User: The target is ribosomal protein uL22 from the Terrabacteria group: MEVKAIIKGVRISPIKLRLTADMIRGKSVSEAKNIVNNYNSKPARIIKKALDSVVANAVNNNKLDENKLYVKEVRIDMGQVLKRRVPGSRGSIDKNDHRTSHVVIVVDEK

The starting design is a 70-residue minibinder: SDPDEELTIIINAPLLKGPAKDLTEEEKQEIADNIRRVLEKDSDFRYVITVEPGEDPDEYIVTIIPILYN

Structure prediction before any mutation:
């Protein structure tokens, strides 16, 4: 049984999130948790929250066995580009302005 | 660590008690509490967590809002 979590509008660029996503793709949930817990960065903390939420839902709410869970898919999609605004000015989008991401995490039982 | 940001997570999974729109308030609170316990174990923050039905029957929306200690 698959359990999926989608986080929308993460204020971290897709490139930064994909580094962490690549480290956990295909790993067991136990190994993925170790990876994100030992990687001290904001992308890793966001992915950790998504991972913890999907696993808590799978184990506690849907009664799946955590020991059988693995990260089946991690996909980072580009989200909306956020315009930066300050008082008295008008923001515009330029190269590498505040890109956002959608994080998709799928866990499944082996 | 930096202050956490507000997250909205859409969870898609079969529910033990049928469609997400049929969840009682007690069941929604139980789902939220299970997630909150896991998140608060490893964090300096406390969280307000709400659960609402999503668009699909097996989908519910979890909103996670970090709060600071007083």
């Amino acid at each position: 049984m698959e359990v999926k979590a989608i986080i929308k509008g993460v204020r971290i660029s897709p490139i930064k999130l994909r580094l962490t996503a690549d480290m956990i793709r295909g790993k067991s949930v136990s190994e993925a948790k170790n990876i994100v817990n030992n990687y001290n960065s904001k992308p890793a903390r966001i992915i950790k929250k998504a991972l913890d939420s999907v696993v808590a839902n799978a184990v506690n709410n849907n009664k799946l066995d955590e020991n059988k869970l693995y990260v089946k898919e991690v996909r980072i999609d580009m989200g909306q580009v956020l315009k930066r605004r300050v008082p008295g000015s008008r923001g515009s989008i330029d190269k590498n302005d505040h890109r956002t991401s959608h994080v998709v995490i799928v866990v499944d039982e082996k | 660590s930096d202050p956490d940001e507000e997250l909205t997570i859409i969870i898609n999974a079969p529910l033990l008690k049928g469609p997400a729109k049929d969840l009682t308030e007690e069941e929604k609170q139980e789902i939220a509490d299970n997630i909150r316990r896991v998140l608060e174990k490893d964090s300096d923050f406390r969280y307000v967590i709400t659960v609402e039905p999503g668009e699909d029957p097996d989908e519910y929306i979890v909103t996670i809002i970090p709060i600071l200690y007083n």

Where does it sit?

Reply: Its first strand pairs with the target strand around K4 to K8, while its helix lies against the target helix running from K42 to N62. Every structure and binding effect here is a computed prediction, not a measurement.

User: What does the binder swap N34H do?

Reply: Predicted binding is unchanged, so the starting sequence remains the working design. This helix position gains packing on target A56 but gives up contact with target N60 and a hydrogen bond to N61.

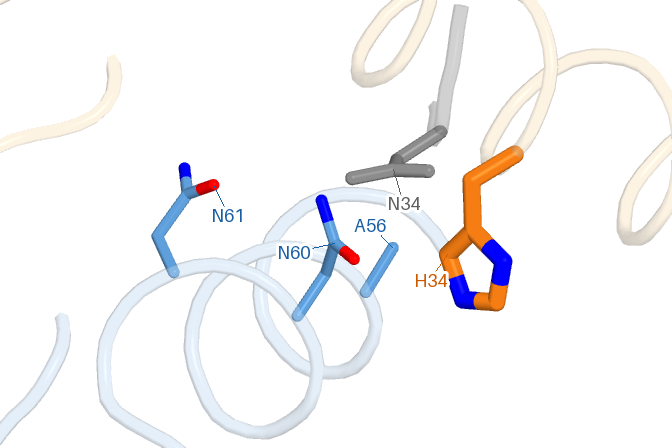
N34H near target A56, N60 and N61, with the old side chain gray, the new one orange and target residues blue. In every panel, a dashed line is a polar contact in that particular model; the text follows the consensus of the predictions, so the two can differ.

User: And L7F+N12Q?

Reply: This variant is predicted to strengthen binding and becomes the working design. In the first strand, F7 adds packing on target I7 and I46, a hydrophobic patch that plausibly suits a ring. Q12 keeps the backbone bond to target K4. Neither swap is tested alone.

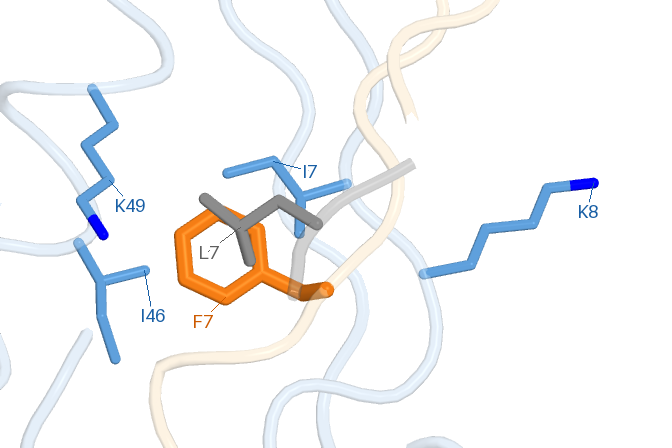
L7F with target I7, K8, I46 and K49.

User: What about T8I+I31S+V38S+V62L?

Reply: Binding is predicted to weaken, so these are dropped. Binder I8 gains a backbone bond to target K8, but the helix serines lose packing on target N61 and A56, perhaps the greater cost.

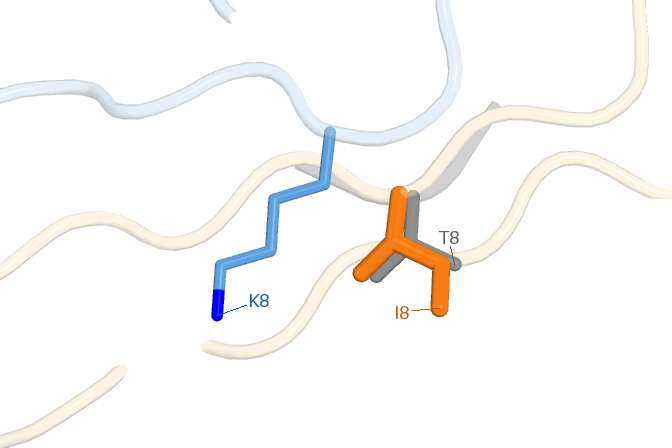
T8I beside target K8.

User: S43D+F45Q?

Reply: The pair is predicted to strengthen binding and is kept. Binder loop residue D43 forms a new salt bridge with target K49, which the old F45 only grazed. An acid probably suits this basic stretch.

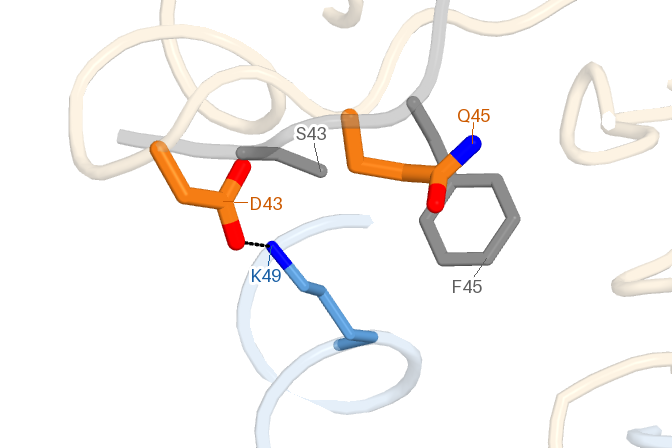
S43D+F45Q around target K49.

User: How does F7M+I64K fare?

Reply: It is predicted to weaken binding greatly and is discarded. No reliable bound arrangement emerges, so blaming the lost ring, or the new charge near target S53, would be speculation.

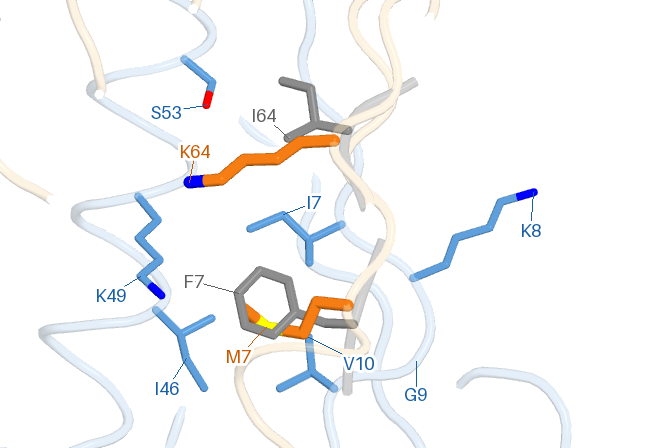
F7M+I64K with target I7, I46, K49 and S53.

User: F7W+I10L+L16V+Y60D?

Reply: This set is predicted to weaken binding and is left behind. Binder W7 and L10 keep their predecessors' contacts, and V16 shifts from target M1 toward N61. D60 loses the tyrosine's hydrogen bond and packing with target N57, one possible cause.

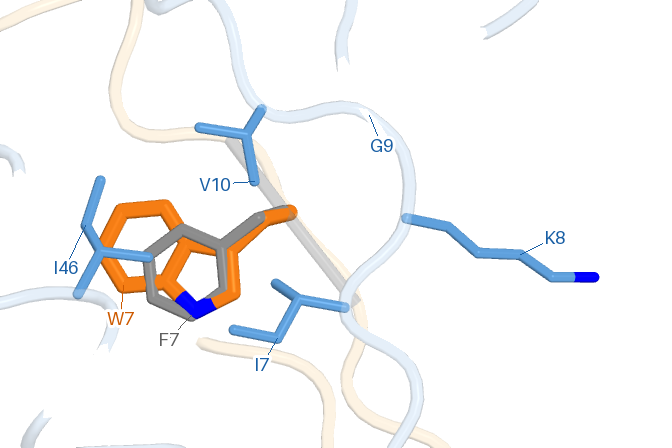
F7W among target I7, V10 and I46.

User: What does P66M do alone?

Reply: It is predicted to weaken binding, so proline stays. Methionine reaches from the binder's third strand to target K49, where proline made no lasting contact. That added packing does not explain the decline.

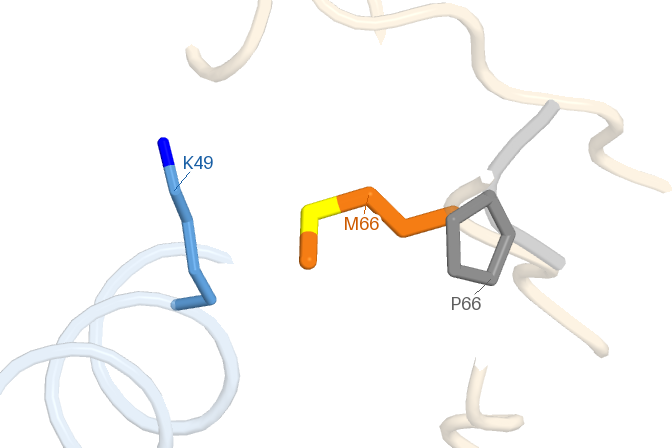
P66M beside target K49.

User: And P3D+L16P+P19L+T63I?

Reply: Together they are predicted to strengthen binding, and all join the working design. The contacts offer no clear reason: binder P16 loses packing on target M1 and N62, while D3, L19 and I63 have no stable partner.

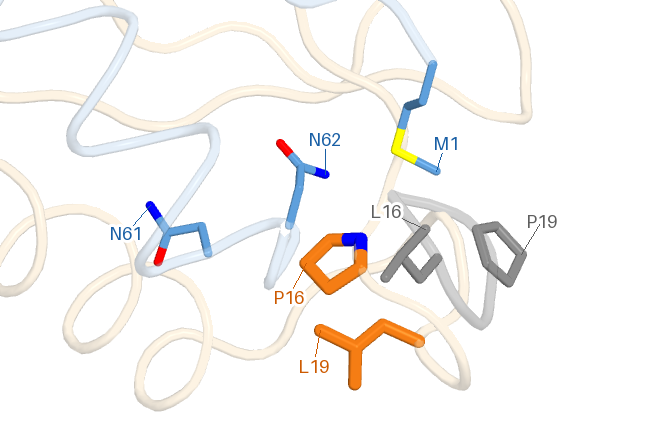
L16P+P19L with target M1, N61 and N62.

User: A13L+I31V?

Reply: Predicted binding weakens sharply, and neither is kept. Binder V31 still holds target N61, but hydrogen bonds vanish between binder P14 and target N62, and between binder Y60 and target N57. The larger L13 may crowd that corner.

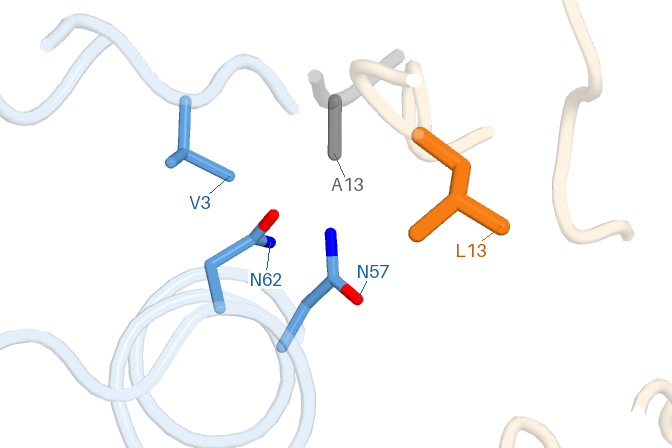
A13L near target V3, N57 and N62.

User: What about F7V+Y47D?

Reply: This variant is predicted to weaken binding and is set aside. Binder V7 touches target V10 instead of I46. D47 forms a salt bridge with target K49 as binder D43 loses its own, so the extra acid may merely replace an existing partner.

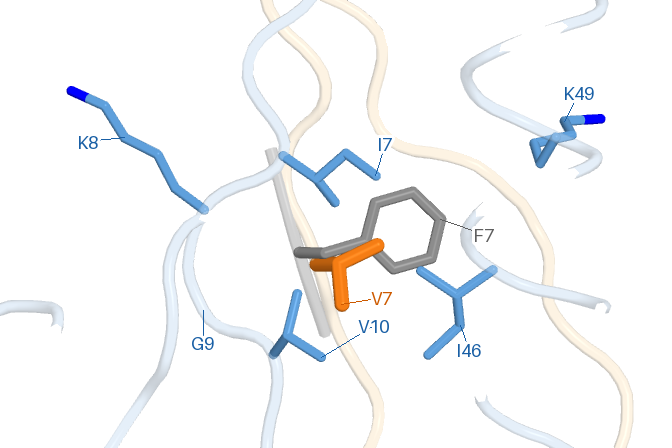
F7V with target I7, V10, I46 and K49.

User: E5W+I11E?

Reply: These are predicted to weaken binding greatly and are dropped. Binder W5 adds packing on target I46. Position 11 leaves target S53 and N57 for a backbone bond with target I6 and a salt bridge with K8. This suggests the strand slips, perhaps to avoid burying a charge.

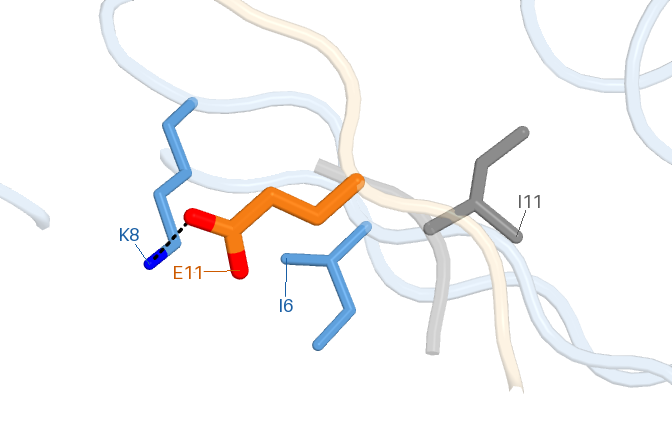
I11E near target I6 and K8, with the old binder overlaid on the new pose.

User: How about T8I+I10Q?

Reply: Predicted binding holds level, and the working design stays. Both positions keep their backbone bonds to the target strand, which may matter more than their side chains. Binder Q10 replaces packing on target K8 with a hydrogen bond.

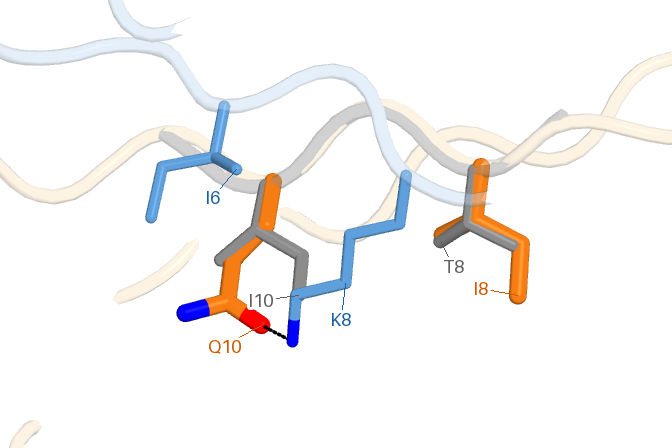
T8I+I10Q alongside target I6 and K8.

User: E5V+I11V+A13N+L39F?

Reply: Binding is predicted to weaken severely, so none carries forward. Binder N13 hydrogen-bonds to target N57, F39 packs against target K49 and S53, and V11 adds target A5. However, V5 nearly loses target K42, and the binder helix loses backbone bonds to target N60 and N61. Added bulk may displace it.

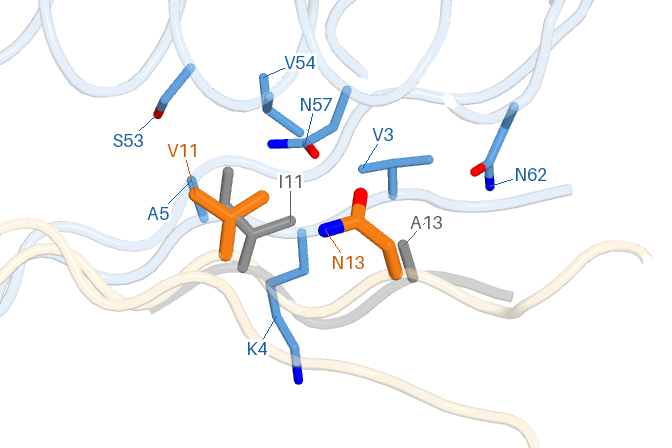
I11V+A13N with target A5, S53, N57 and N62.

User: And D58N+P66M?

Reply: This pair is predicted to strengthen binding and is adopted. Binder M66 again lies against target K49, and binder D42 gains a salt bridge with target K48, though near the like-charged D52. N58 has no lasting target contact. Since P66M alone fared worse, the difference may lie in D58N or the swaps kept in between.

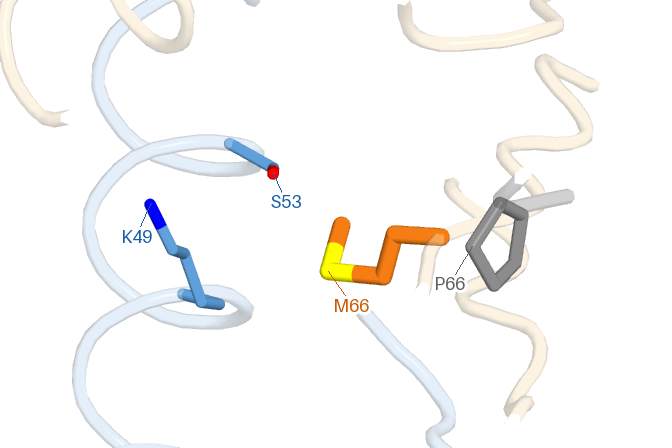
P66M with target K49 and S53.

User: I31L+Y69L?

Reply: Modeled binding weakens, so both are dropped. Binder L31 retains its contacts with target N61, but nearby N34 loses hydrogen bonds to target N60, and L69 loses a backbone bond to target R45. Either loss could contribute.

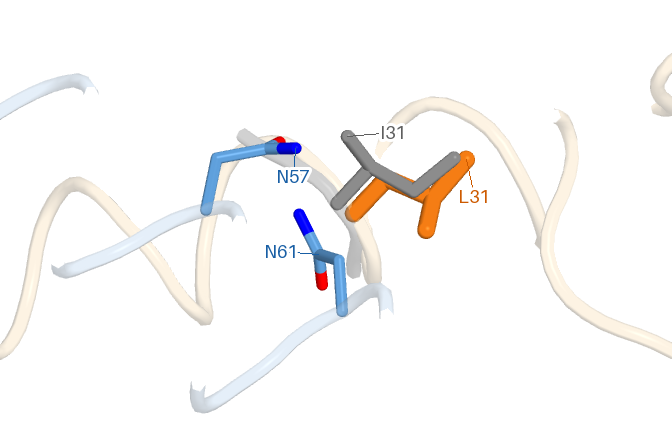
I31L beside target N57 and N61.

User: What does F7Y+I9F do?

Reply: It is predicted to weaken binding greatly and is not kept. Binder Y7 trades target I7 for V10, while F9 keeps the same partners. Farther off, binder L68 loses target K42 and R45, hinting that the larger side chains disturb the overall fit.

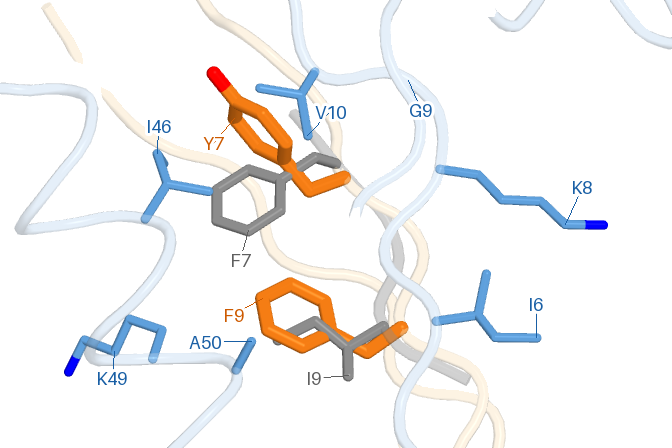
F7Y+I9F with target V10, I46, K49 and A50.

User: Y47F?

Reply: This swap is predicted to strengthen binding and enters the working design. Removing the hydroxyl costs the second strand a hydrogen bond to target K49. That lysine now packs against binder F7 and pairs with binder D42 instead of D43, so releasing it may allow a better arrangement.

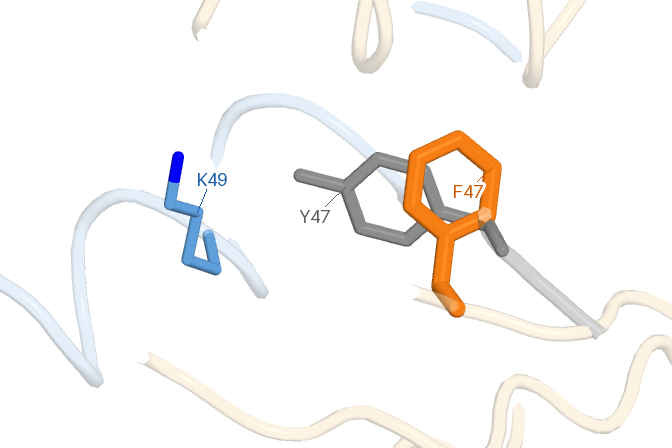
Y47F beside target K49.

User: A13S+N34H?

Reply: Predicted binding is about the same, so neither is adopted. Binder H34 preserves the contacts with target N60 and N61. S13 adds hydrogen bonds to target N57 and N62, which may only repay the cost of displacing water.

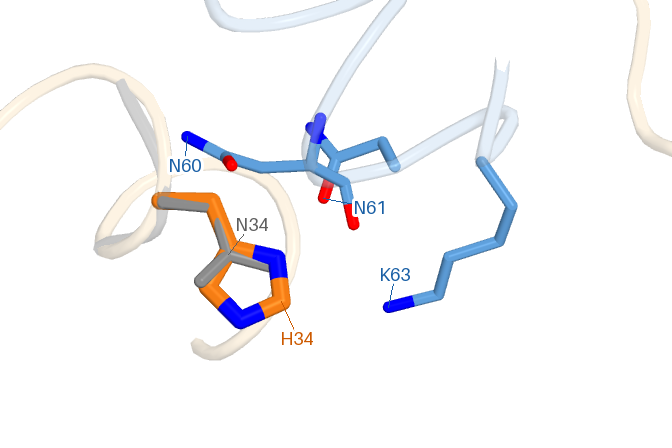
N34H with target N60, N61 and K63.

User: And P14N+I31Y?

Reply: The variant is predicted to weaken binding sharply and is discarded. Binder Y31 keeps target N61, while N14 gains a backbone bond to target N57 but leaves M1. Along the same strand, binder E5 loses target R11 and I46, and F7 loses target K49, suggesting a shifted pose.

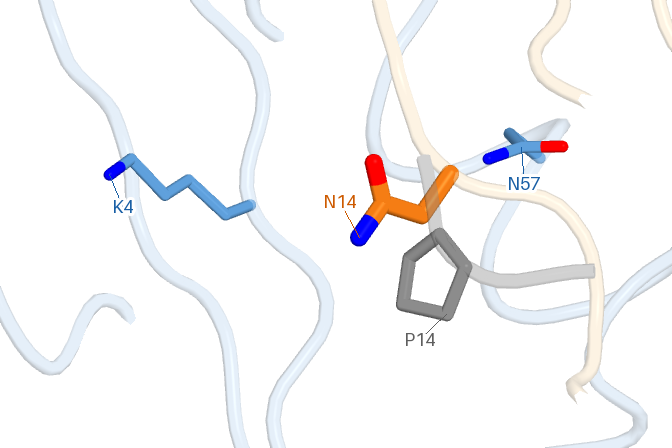
P14N near target K4 and N57, with the old binder overlaid on the new pose.

User: Which design comes out best?

Reply: The one carrying P3D+L7F+N12Q+L16P+P19L+S43D+F45Q+Y47F+D58N+T63I+P66M, with a confidently modeled interface and far stronger predicted binding than the start: SDDDEEFTIIIQAPLPKGLAKDLTEEEKQEIADNIRRVLEKDDDQRFVITVEPGEDPNEYIVIIIMILYN

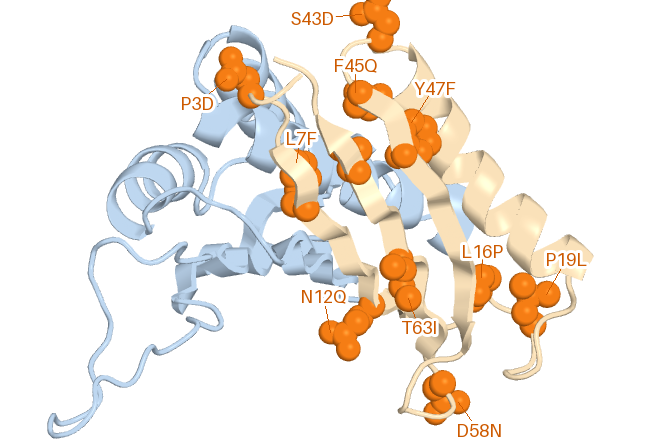
The final complex, with the target pale blue, the binder pale orange and side chains changed from the start as orange spheres.

User: What does this target want from a binder?

Reply: The predictions favor a strand whose positions 8, 10 and 12 pair with the backbone of target K8, I6 and K4, with some freedom in side chain. Between them they favor hydrophobic residues: phenylalanine at 7 against target I7 and I46, isoleucine at 9 against target K49 and A50, and isoleucine at 11 against target S53 and N57.

Around target A56 to N62, they favor a small residue at binder position 13 and keeping P14, I31, V38 and Y60, with asparagine or histidine at 34. Target R45, K48 and K49 are met by an acidic loop at binder positions 42 to 44, with phenylalanine preferred to tyrosine at 47.

They disfavor charge at binder position 11, extra bulk at 9 or 13, and serines at 31 and 38, though each of those warnings comes from combined swaps.